Biochemist: Our starting design is a 75-residue minibinder against a nucleotide-binding universal stress protein of the UspA family, from Halobacteria.

Target sequence: MTKVLVPFDGSKLAIQALRFAYERFPEAEVTALFVVDTSVTYQPEKYVGVKLGEIYEQRKKEGEAMLEEAEAVAAEFDAPLTTAIEQGRPWQEILDYVDDHDVDHVVLGSHSRDFLERFFVGSVAERVVDRIPVPVTLIR

Starting binder: HFKNVEILTRTYHPALGLALIVFRDKDTGELYYVLAPESPRGLSPEEAANARRVSERELSRVQREFVNARRARSQ

Predicted structure:
């Protein structure tokens, strides 16, 4: 049974990536992963007086709502979906999930609108492709 | 010779050191695929010259086979 991971942020490209997984790998175990990105959200000087736990809970609820959209896509294919929420740097959490759950294939949406894909510094797709030990499909 | 292409997917397979590139010829609407060494530069003219035309049904099979491919002696 092939295990396919689809990092999912609710964008149109993430929805397309999930559809691609079901269309091309109809017998796969598909997981939609939302990552609460903690690498860009903490500026302590800017958030003095705000409980960081409340910020995390709000973003987690937003992720749960996005994953309900992923479940709606799975229902179109009459197929099961596993959903997961992690927190951290998105590219690191994707790699950790692959290792921890023996994922066989990652399908990512790519928003490359510029002329050179390699020069997207800091993009999730670029960092994943550079480090991942399993096949990765980029959807445009 | 392709003058106007839209890359649809790019699948990197680290165990093989290859990428599967799927593109559409915007002038004809036809789908193509090509296997290439991993490359940061997108689709070169030489790579495009080796591309094969494909139907959607055949493309699905090609993509599954590429993702599941292993080196010959491991099969």
């Amino acid at each position: 049974m092939t295990k396919v991971l689809v990092p999912f942020d609710g964008s149109k490209l993430a929805i397309q990536a999930l559809r691609f997984a079901y269309e091309r790998f109809p017998e796969a175990e598909v997981t939609a992963l939302f990552v609460v990105d903690t690498s860009v959200t903490y500026q302590p000087e800017k958030y003095v007086g705000v409980k960081l736990g409340e910020i995390y809970e709000q973003r987690k609820k937003e992720g749960e709502a996005m994953l309900e959209e992923a479940e709606a896509v799975a229902a179109e294919f009459d197929a099961p979906l596993t959903t997961a929420i992690e927190q951290g740097r998105p590219w690191q959490e994707i790699l950790d999930y692959v290792d921890d759950h023996d994922v066989d294939h990652v399908v990512l949406g790519s928003h490359s609108r510029d002329f050179l894909e390699r020069f997207f510094v800091g993009s999730v797709a670029e960092r994943v492709v550079d480090r991942i030990p399993v096949p990765v499909t980029l959807i445009r | 010779h392709f003058k106007n292409v839209e890359i649809l997917t790019r699948t990197y397979h680290p165990a093989l050191g290859l990428a599967l590139i799927v593109f559409r010829d915007k002038d004809t609407g036809e789908l193509y695929y090509v296997l290439a060494p991993e490359s940061p530069r997108g689709l070169s003219p030489e790579e495009a010259a080796n591309a094969r035309r494909v139907s959607e049904r055949e493309l699905s099979r090609v993509q599954r086979e590429f993702v599941n491919a292993r080196r010959a002696r491991s099969q």

How does it sit on the target?

Structural biologist: The structures and binding changes here are all computed, not measured. The binder's first strand runs along a target strand, with backbone hydrogen bonds from L8, R10 and Y12 to target R140, L138 and V136. Binder T9 and T11 meet target T137, Y12 rests against target V129 and L138, and H13 and P14 cover the target's P133 to P135 loop. From the binder's second helix, S60, Q63, R64 and V67 face a patch formed by target F20, R24, F25 and H105.

Biochemist: Is it true that L8I would leave binding unaffected?

Structural biologist: Yes, predicted binding is essentially unaffected. This strand position holds target R140 through its backbone, which isoleucine does too. Binder L43 also gains a backbone hydrogen bond to target F115, but the parent sequence, our best so far, stays as it is.

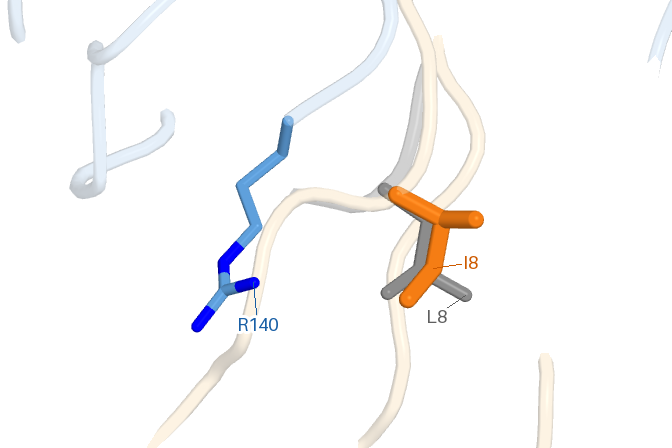
Binder swap L8I beside target R140, with the old side chain gray, the new one orange and the target blue. These views use one predicted model apiece and draw its polar contacts as dashes; the discussion ignores those that don't recur across predictions.

Biochemist: Does L8D make the binder less effective?

Structural biologist: No, it is predicted to be about equally effective. Position 8 loses its backbone bond, while binder E6 gains a salt bridge to target R140 and T9 reaches target F20. Those gains may offset the loss. The swap isn't kept.

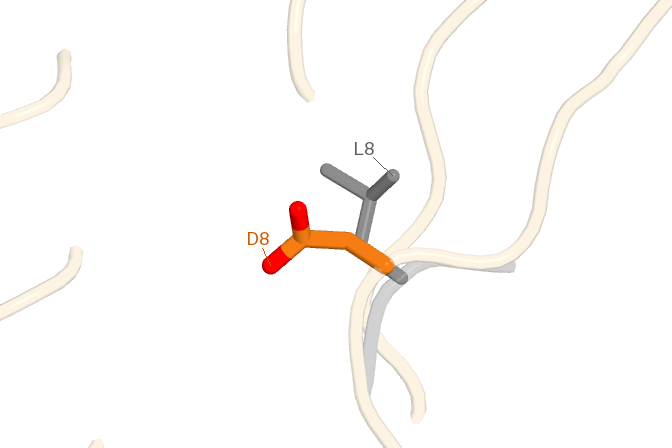
Binder swap L8D, with no target residue near enough to draw.

Biochemist: Tell me if V67Y compromises binding.

Structural biologist: Yes, modelled binding is compromised. Valine on the second helix fits against target F25 and H105. Tyrosine reaches target F20 and R24 as well, but binder Q63 and R64 lose their packing on that patch. The ring seems to crowd out its neighbors, and valine stays.

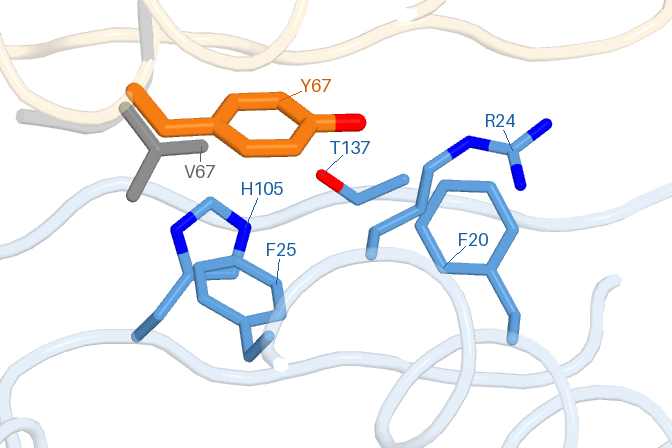
Binder swap V67Y with target F20, R24, F25, H105 and T137.

Biochemist: For the L8Q/Y12F candidate, which way does binding move?

Structural biologist: Neither way, in the prediction. Glutamine loses the backbone bond to target R140. Phenylalanine preserves tyrosine's contacts with target V129 and L138 and its backbone bond to target V136, suggesting that the hydroxyl is dispensable. Neither swap is carried forward.

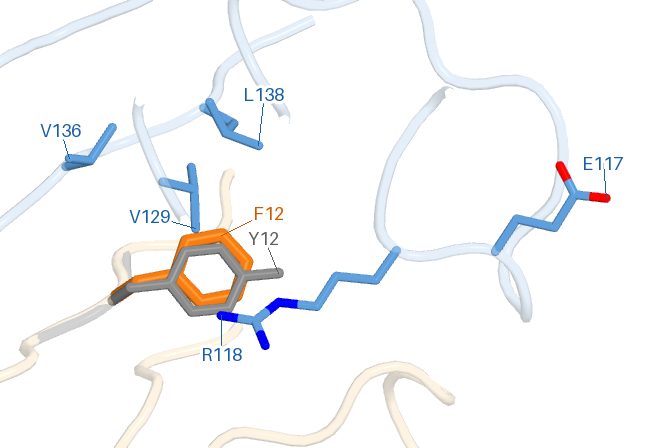
Binder swap Y12F with target E117, R118, V129, V136 and L138.

Biochemist: Would replacing the parent sequence with the N68D candidate improve our hit?

Structural biologist: No, it's predicted to be a lateral change. This helix asparagine only grazes target T2, and aspartate makes no lasting contact, so there seems little to gain or lose.

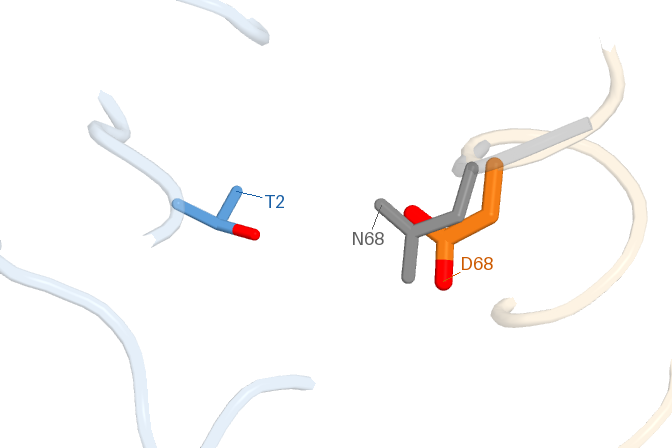
Binder swap N68D near target T2.

Biochemist: After P14Y/R64M, does binding go down?

Structural biologist: Yes, computed binding falls steeply. Tyrosine gives up proline's fit against target P133 and V134. Methionine touches target T2 and F25 but cannot supply arginine's hydrogen bond to the backbone of target R24. The binder shifts, and its Q63 also loses a hydrogen bond to that residue. Either swap could be responsible, and both are dropped.

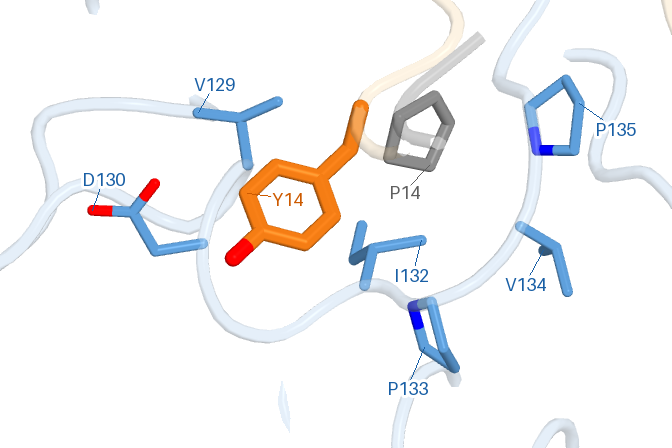
Binder swap P14Y with target V129, D130, I132, P133, V134 and P135.

Biochemist: Would V67L leave binding unaffected?

Structural biologist: No, binding is expected to drop. Leucine still meets target F25 and H105 and adds target P135, so the contacts don't explain the loss. Taken with the tyrosine result, it suggests that this spot suits the more compact valine.

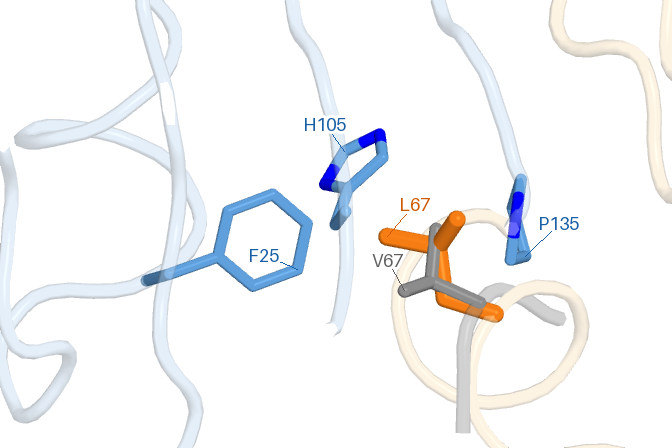
Binder swap V67L with target F25, H105 and P135.

Biochemist: Does Y12Q/R64K render the binder less effective?

Structural biologist: Yes, far less effective by prediction, and the candidate cannot be placed reliably on the target. Glutamine removes the ring that covers target V129 and L138, and lysine may not reproduce arginine's contacts with target R24 and F25. Both parts of the interface change at once, so I can't divide the blame.

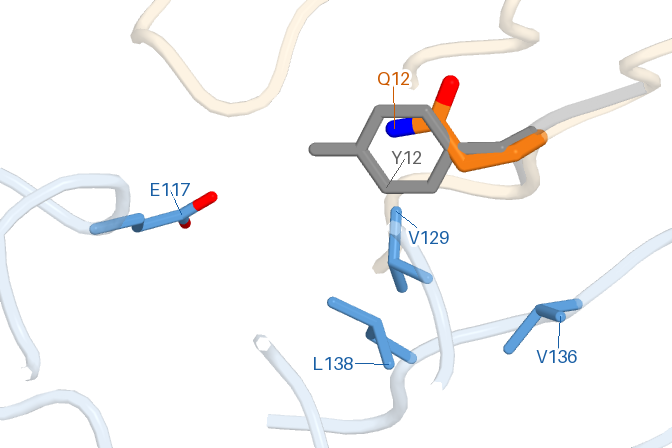
Binder swap Y12Q, laid onto the earlier design's pose, with target E117, V129, V136 and L138.

Biochemist: Tell me whether I7V/E38M compromises binding.

Structural biologist: It doesn't; it strengthens predicted binding, and this candidate becomes the parent sequence. Isoleucine at strand position 7 only brushes target R140, whereas valine settles against target F115. Loop position 38 has no stable target contact before or after. The new hydrophobic contact is a plausible cause, though removing the glutamate's charge could also matter.

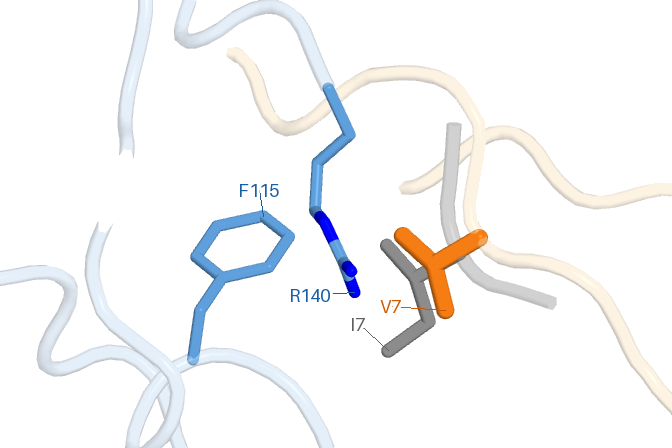
Binder swap I7V with target F115 and R140.

Biochemist: For Y12F/V67W, what is the direction of any change?

Structural biologist: Sharply downward in the model. Phenylalanine again preserves the contacts at position 12. Tryptophan spreads over target F20, R24, F25 and H105 and hydrogen-bonds to target T137, while binder R64 loses its packing against target R24. Earlier candidates make bulk at 67 my main suspect, although it isn't isolated here. Extra contacts need not mean a better fit.

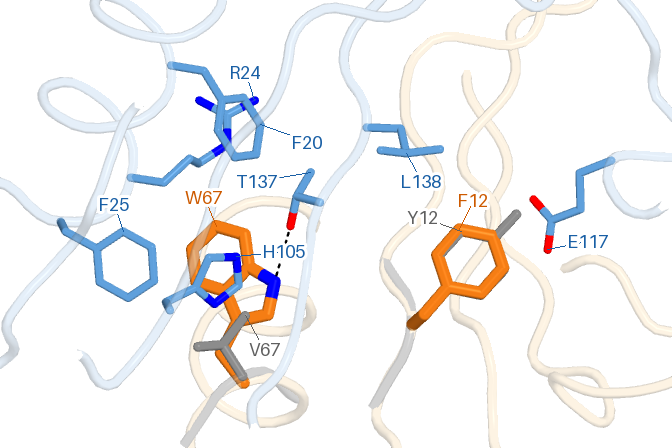
Binder swaps Y12F/V67W with target F20, R24, F25, H105, E117, T137 and L138.

Biochemist: Would P14M/A19F be an improvement on the parent sequence?

Structural biologist: No, a large predicted setback. Methionine leaves target P133 and V134 and merely skims target D130 and I132. Position 19, on the second strand, holds no target residue either way. Both candidates that replace P14 fare badly, so its rigid ring may shape this loop to the target, but each carries a second swap.

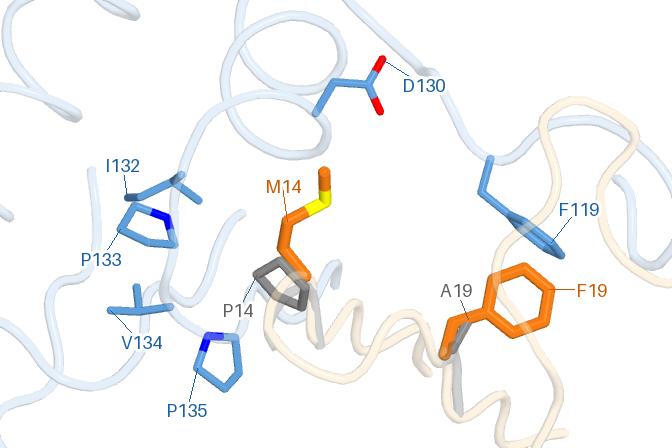
Binder swaps P14M/A19F with target F119, D130, I132, P133, V134 and P135.

Biochemist: With E6Q/R10I, does binding go down?

Structural biologist: No, computed binding goes up instead, and both swaps join the parent sequence. Arginine 10 donates a hydrogen bond to the backbone of target F115. Isoleucine trades that for packing against target F119 and retains the backbone bond to target L138. A branched hydrophobic residue suits both a strand and an aromatic neighbor, which may explain the gain. Position 6 makes no persistent contact in either form, but its contribution can't be excluded.

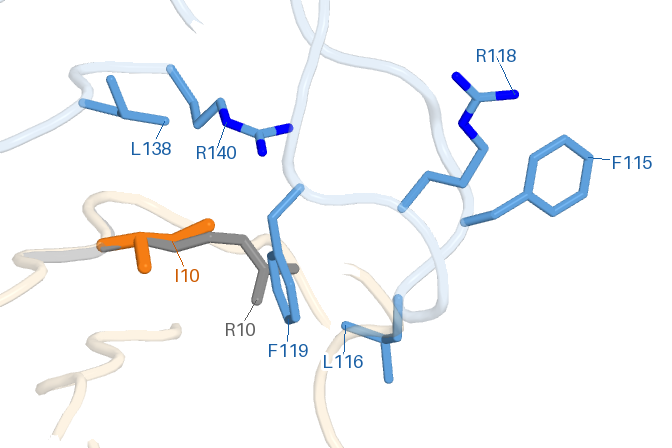
Binder swap R10I with target F115, L116, R118, F119, L138 and R140.

Biochemist: Is it true that L8K/R41Q would make no difference?

Structural biologist: No, predicted binding drops a long way. Lysine keeps the backbone bond to target R140, while loop residue 41 drifts from the fringe of target E117 and R118 toward target E126. The binder repositions, and its Q63 and R64 lose their hydrogen bonds to target R24. A positive charge beside target R140 might be unfavorable, or the loop might need its arginine.

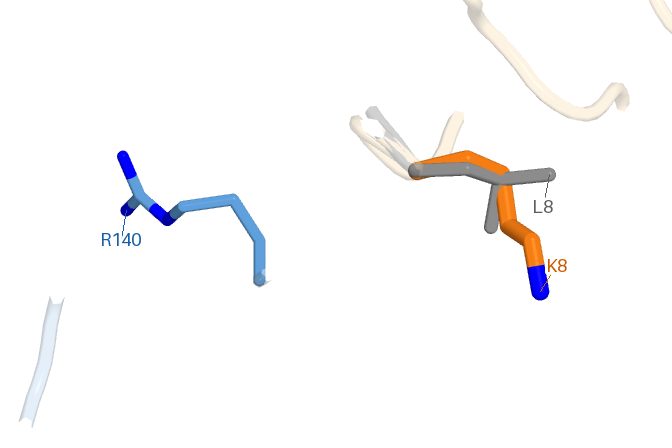
Binder swap L8K beside target R140.

Biochemist: Does N50R make the binder less effective?

Structural biologist: No, it is modelled as about equally effective. Neither residue at this first-helix position engages the target. Binder V7 picks up contact with target F115 in this prediction, but the parent sequence is unchanged.

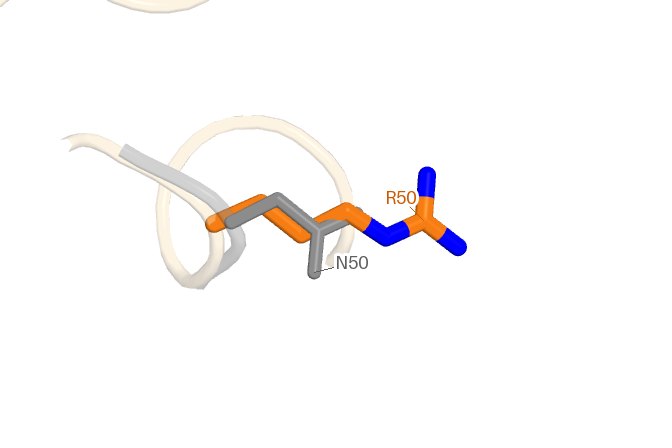
Binder swap N50R, with no target residue close enough to show.

Biochemist: Tell me if L43Q compromises binding.

Structural biologist: Yes, severely, according to the prediction. In the parent sequence, this loop leucine shares a backbone hydrogen bond with target L116. With glutamine that bond disappears and the binder shifts, taking Y12 off target L138 and Q63 off target F20 and R24. Glutamine has the same backbone groups, so I infer that leucine's nonpolar side chain helps hold the loop in place.

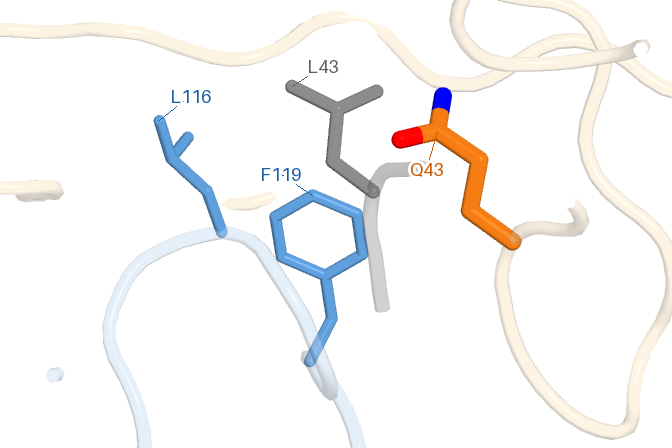
Binder swap L43Q, with the old binder laid onto the new pose, near target L116 and F119.

Biochemist: Would moving to L8Q/P40M improve our hit?

Structural biologist: No, the model makes it a sideways step, and it isn't kept. Glutamine retains the backbone bond to target R140 this time. Loop proline 40 lies at the edge of target R118 and F120, whereas methionine lies against target F120, E126 and V129. The contacts don't explain why that added packing brings no net benefit.

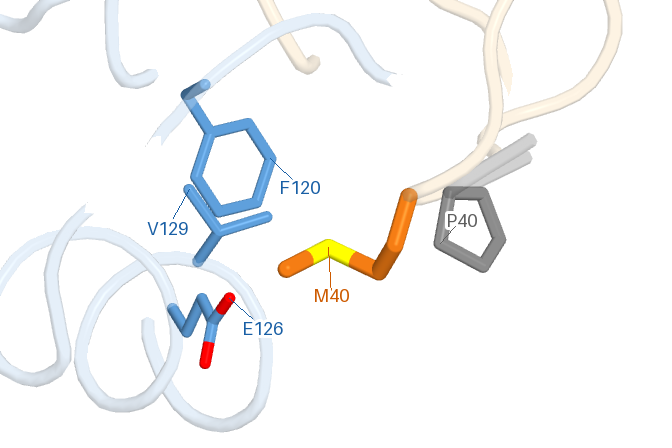
Binder swap P40M with target F120, E126 and V129.

Biochemist: After I10W/T11I, does binding fall?

Structural biologist: Yes, it is predicted to fall greatly, and no trustworthy bound arrangement emerges. Tryptophan may be too large for isoleucine's place beside target F119, and isoleucine at 11 lacks the hydroxyl that lets threonine hydrogen-bond to target T137. Either could unsettle the strand pairing.

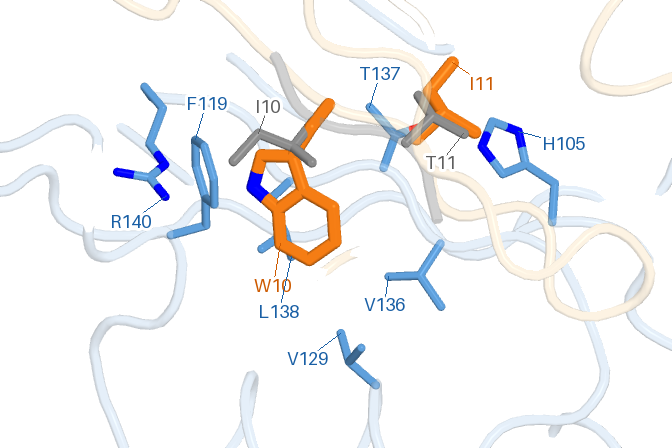
Binder swaps I10W/T11I, laid onto the earlier design's pose, with target H105, F119, V129, V136, T137, L138 and R140.

Biochemist: Would P40A leave binding unaffected?

Structural biologist: No, binding is expected to rise, and this becomes the parent sequence. Alanine itself hardly reaches target F119. Elsewhere, binder V7 and I10 gain packing against target R140, and Y12 against target V136, although R64 loses its hydrogen bond to the backbone of target R24. Perhaps replacing proline with a small residue relaxes the loop and lets the strand seat better.

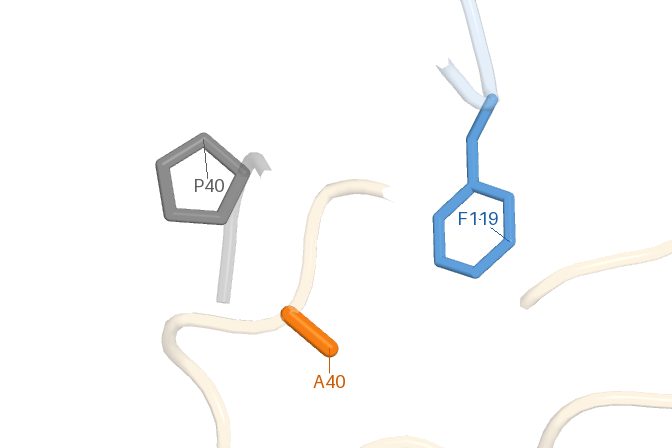
Binder swap P40A, with the old binder laid onto the new pose, near target F119.

Biochemist: For V7N, which way does binding go?

Structural biologist: Downward: predicted binding deteriorates, so valine stays. Asparagine still touches target F119 and R140, but binder I10 loses contact with target R140, and L43 with target F119. A polar amide probably suits this largely hydrophobic cluster less well.

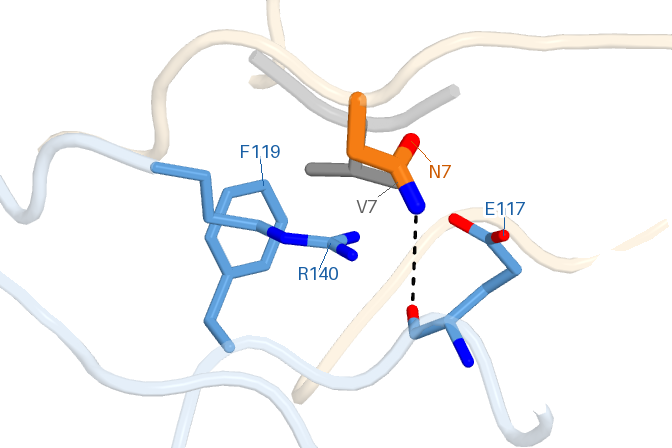
Binder swap V7N with target E117, F119 and R140.

Biochemist: Which design comes out best overall?

Structural biologist: The one carrying E6Q/I7V/R10I/E38M/P40A. It is predicted to bind far better than the start, and its interface is modelled with confidence.

Final binder: HFKNVQVLTITYHPALGLALIVFRDKDTGELYYVLAPMSARGLSPEEAANARRVSERELSRVQREFVNARRARSQ

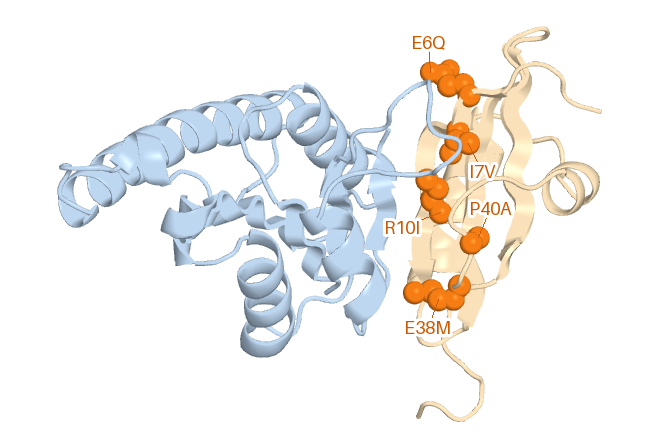
The whole final complex, with the target pale blue, the binder pale orange and the side chains that differ from the start as orange spheres.

Biochemist: So what does this target want from a binder?

Structural biologist: The predictions favor a strand paired through the backbone at positions 8, 10 and 12 with target R140, L138 and V136. They favor modest hydrophobic residues at 7 and 10 against target F119, which binder I21 and L43 also contact. Threonine at 11 supplies a hydrogen bond to target T137, an aromatic ring at 12 covers target V129 and L138, and proline at 14 fits target P133 and V134.

In the binder's loop, they favor alanine at 40 and leucine at 43, with R41 forming a salt bridge to target D130 in the final model. On the second helix, Q63, R64 and a compact V67 cover the patch around target R24 and F25. Positions 50 and 68 tolerate the swaps tried, as does 8, with lysine there in doubt.

The predictions argue against enlarging 67 or putting polar amides at 7 or 43. More tentatively, since those swaps come in pairs, they also disfavor a bulky ring at 10, losing the ring at 12, and replacing binder T11, P14, R41 or R64.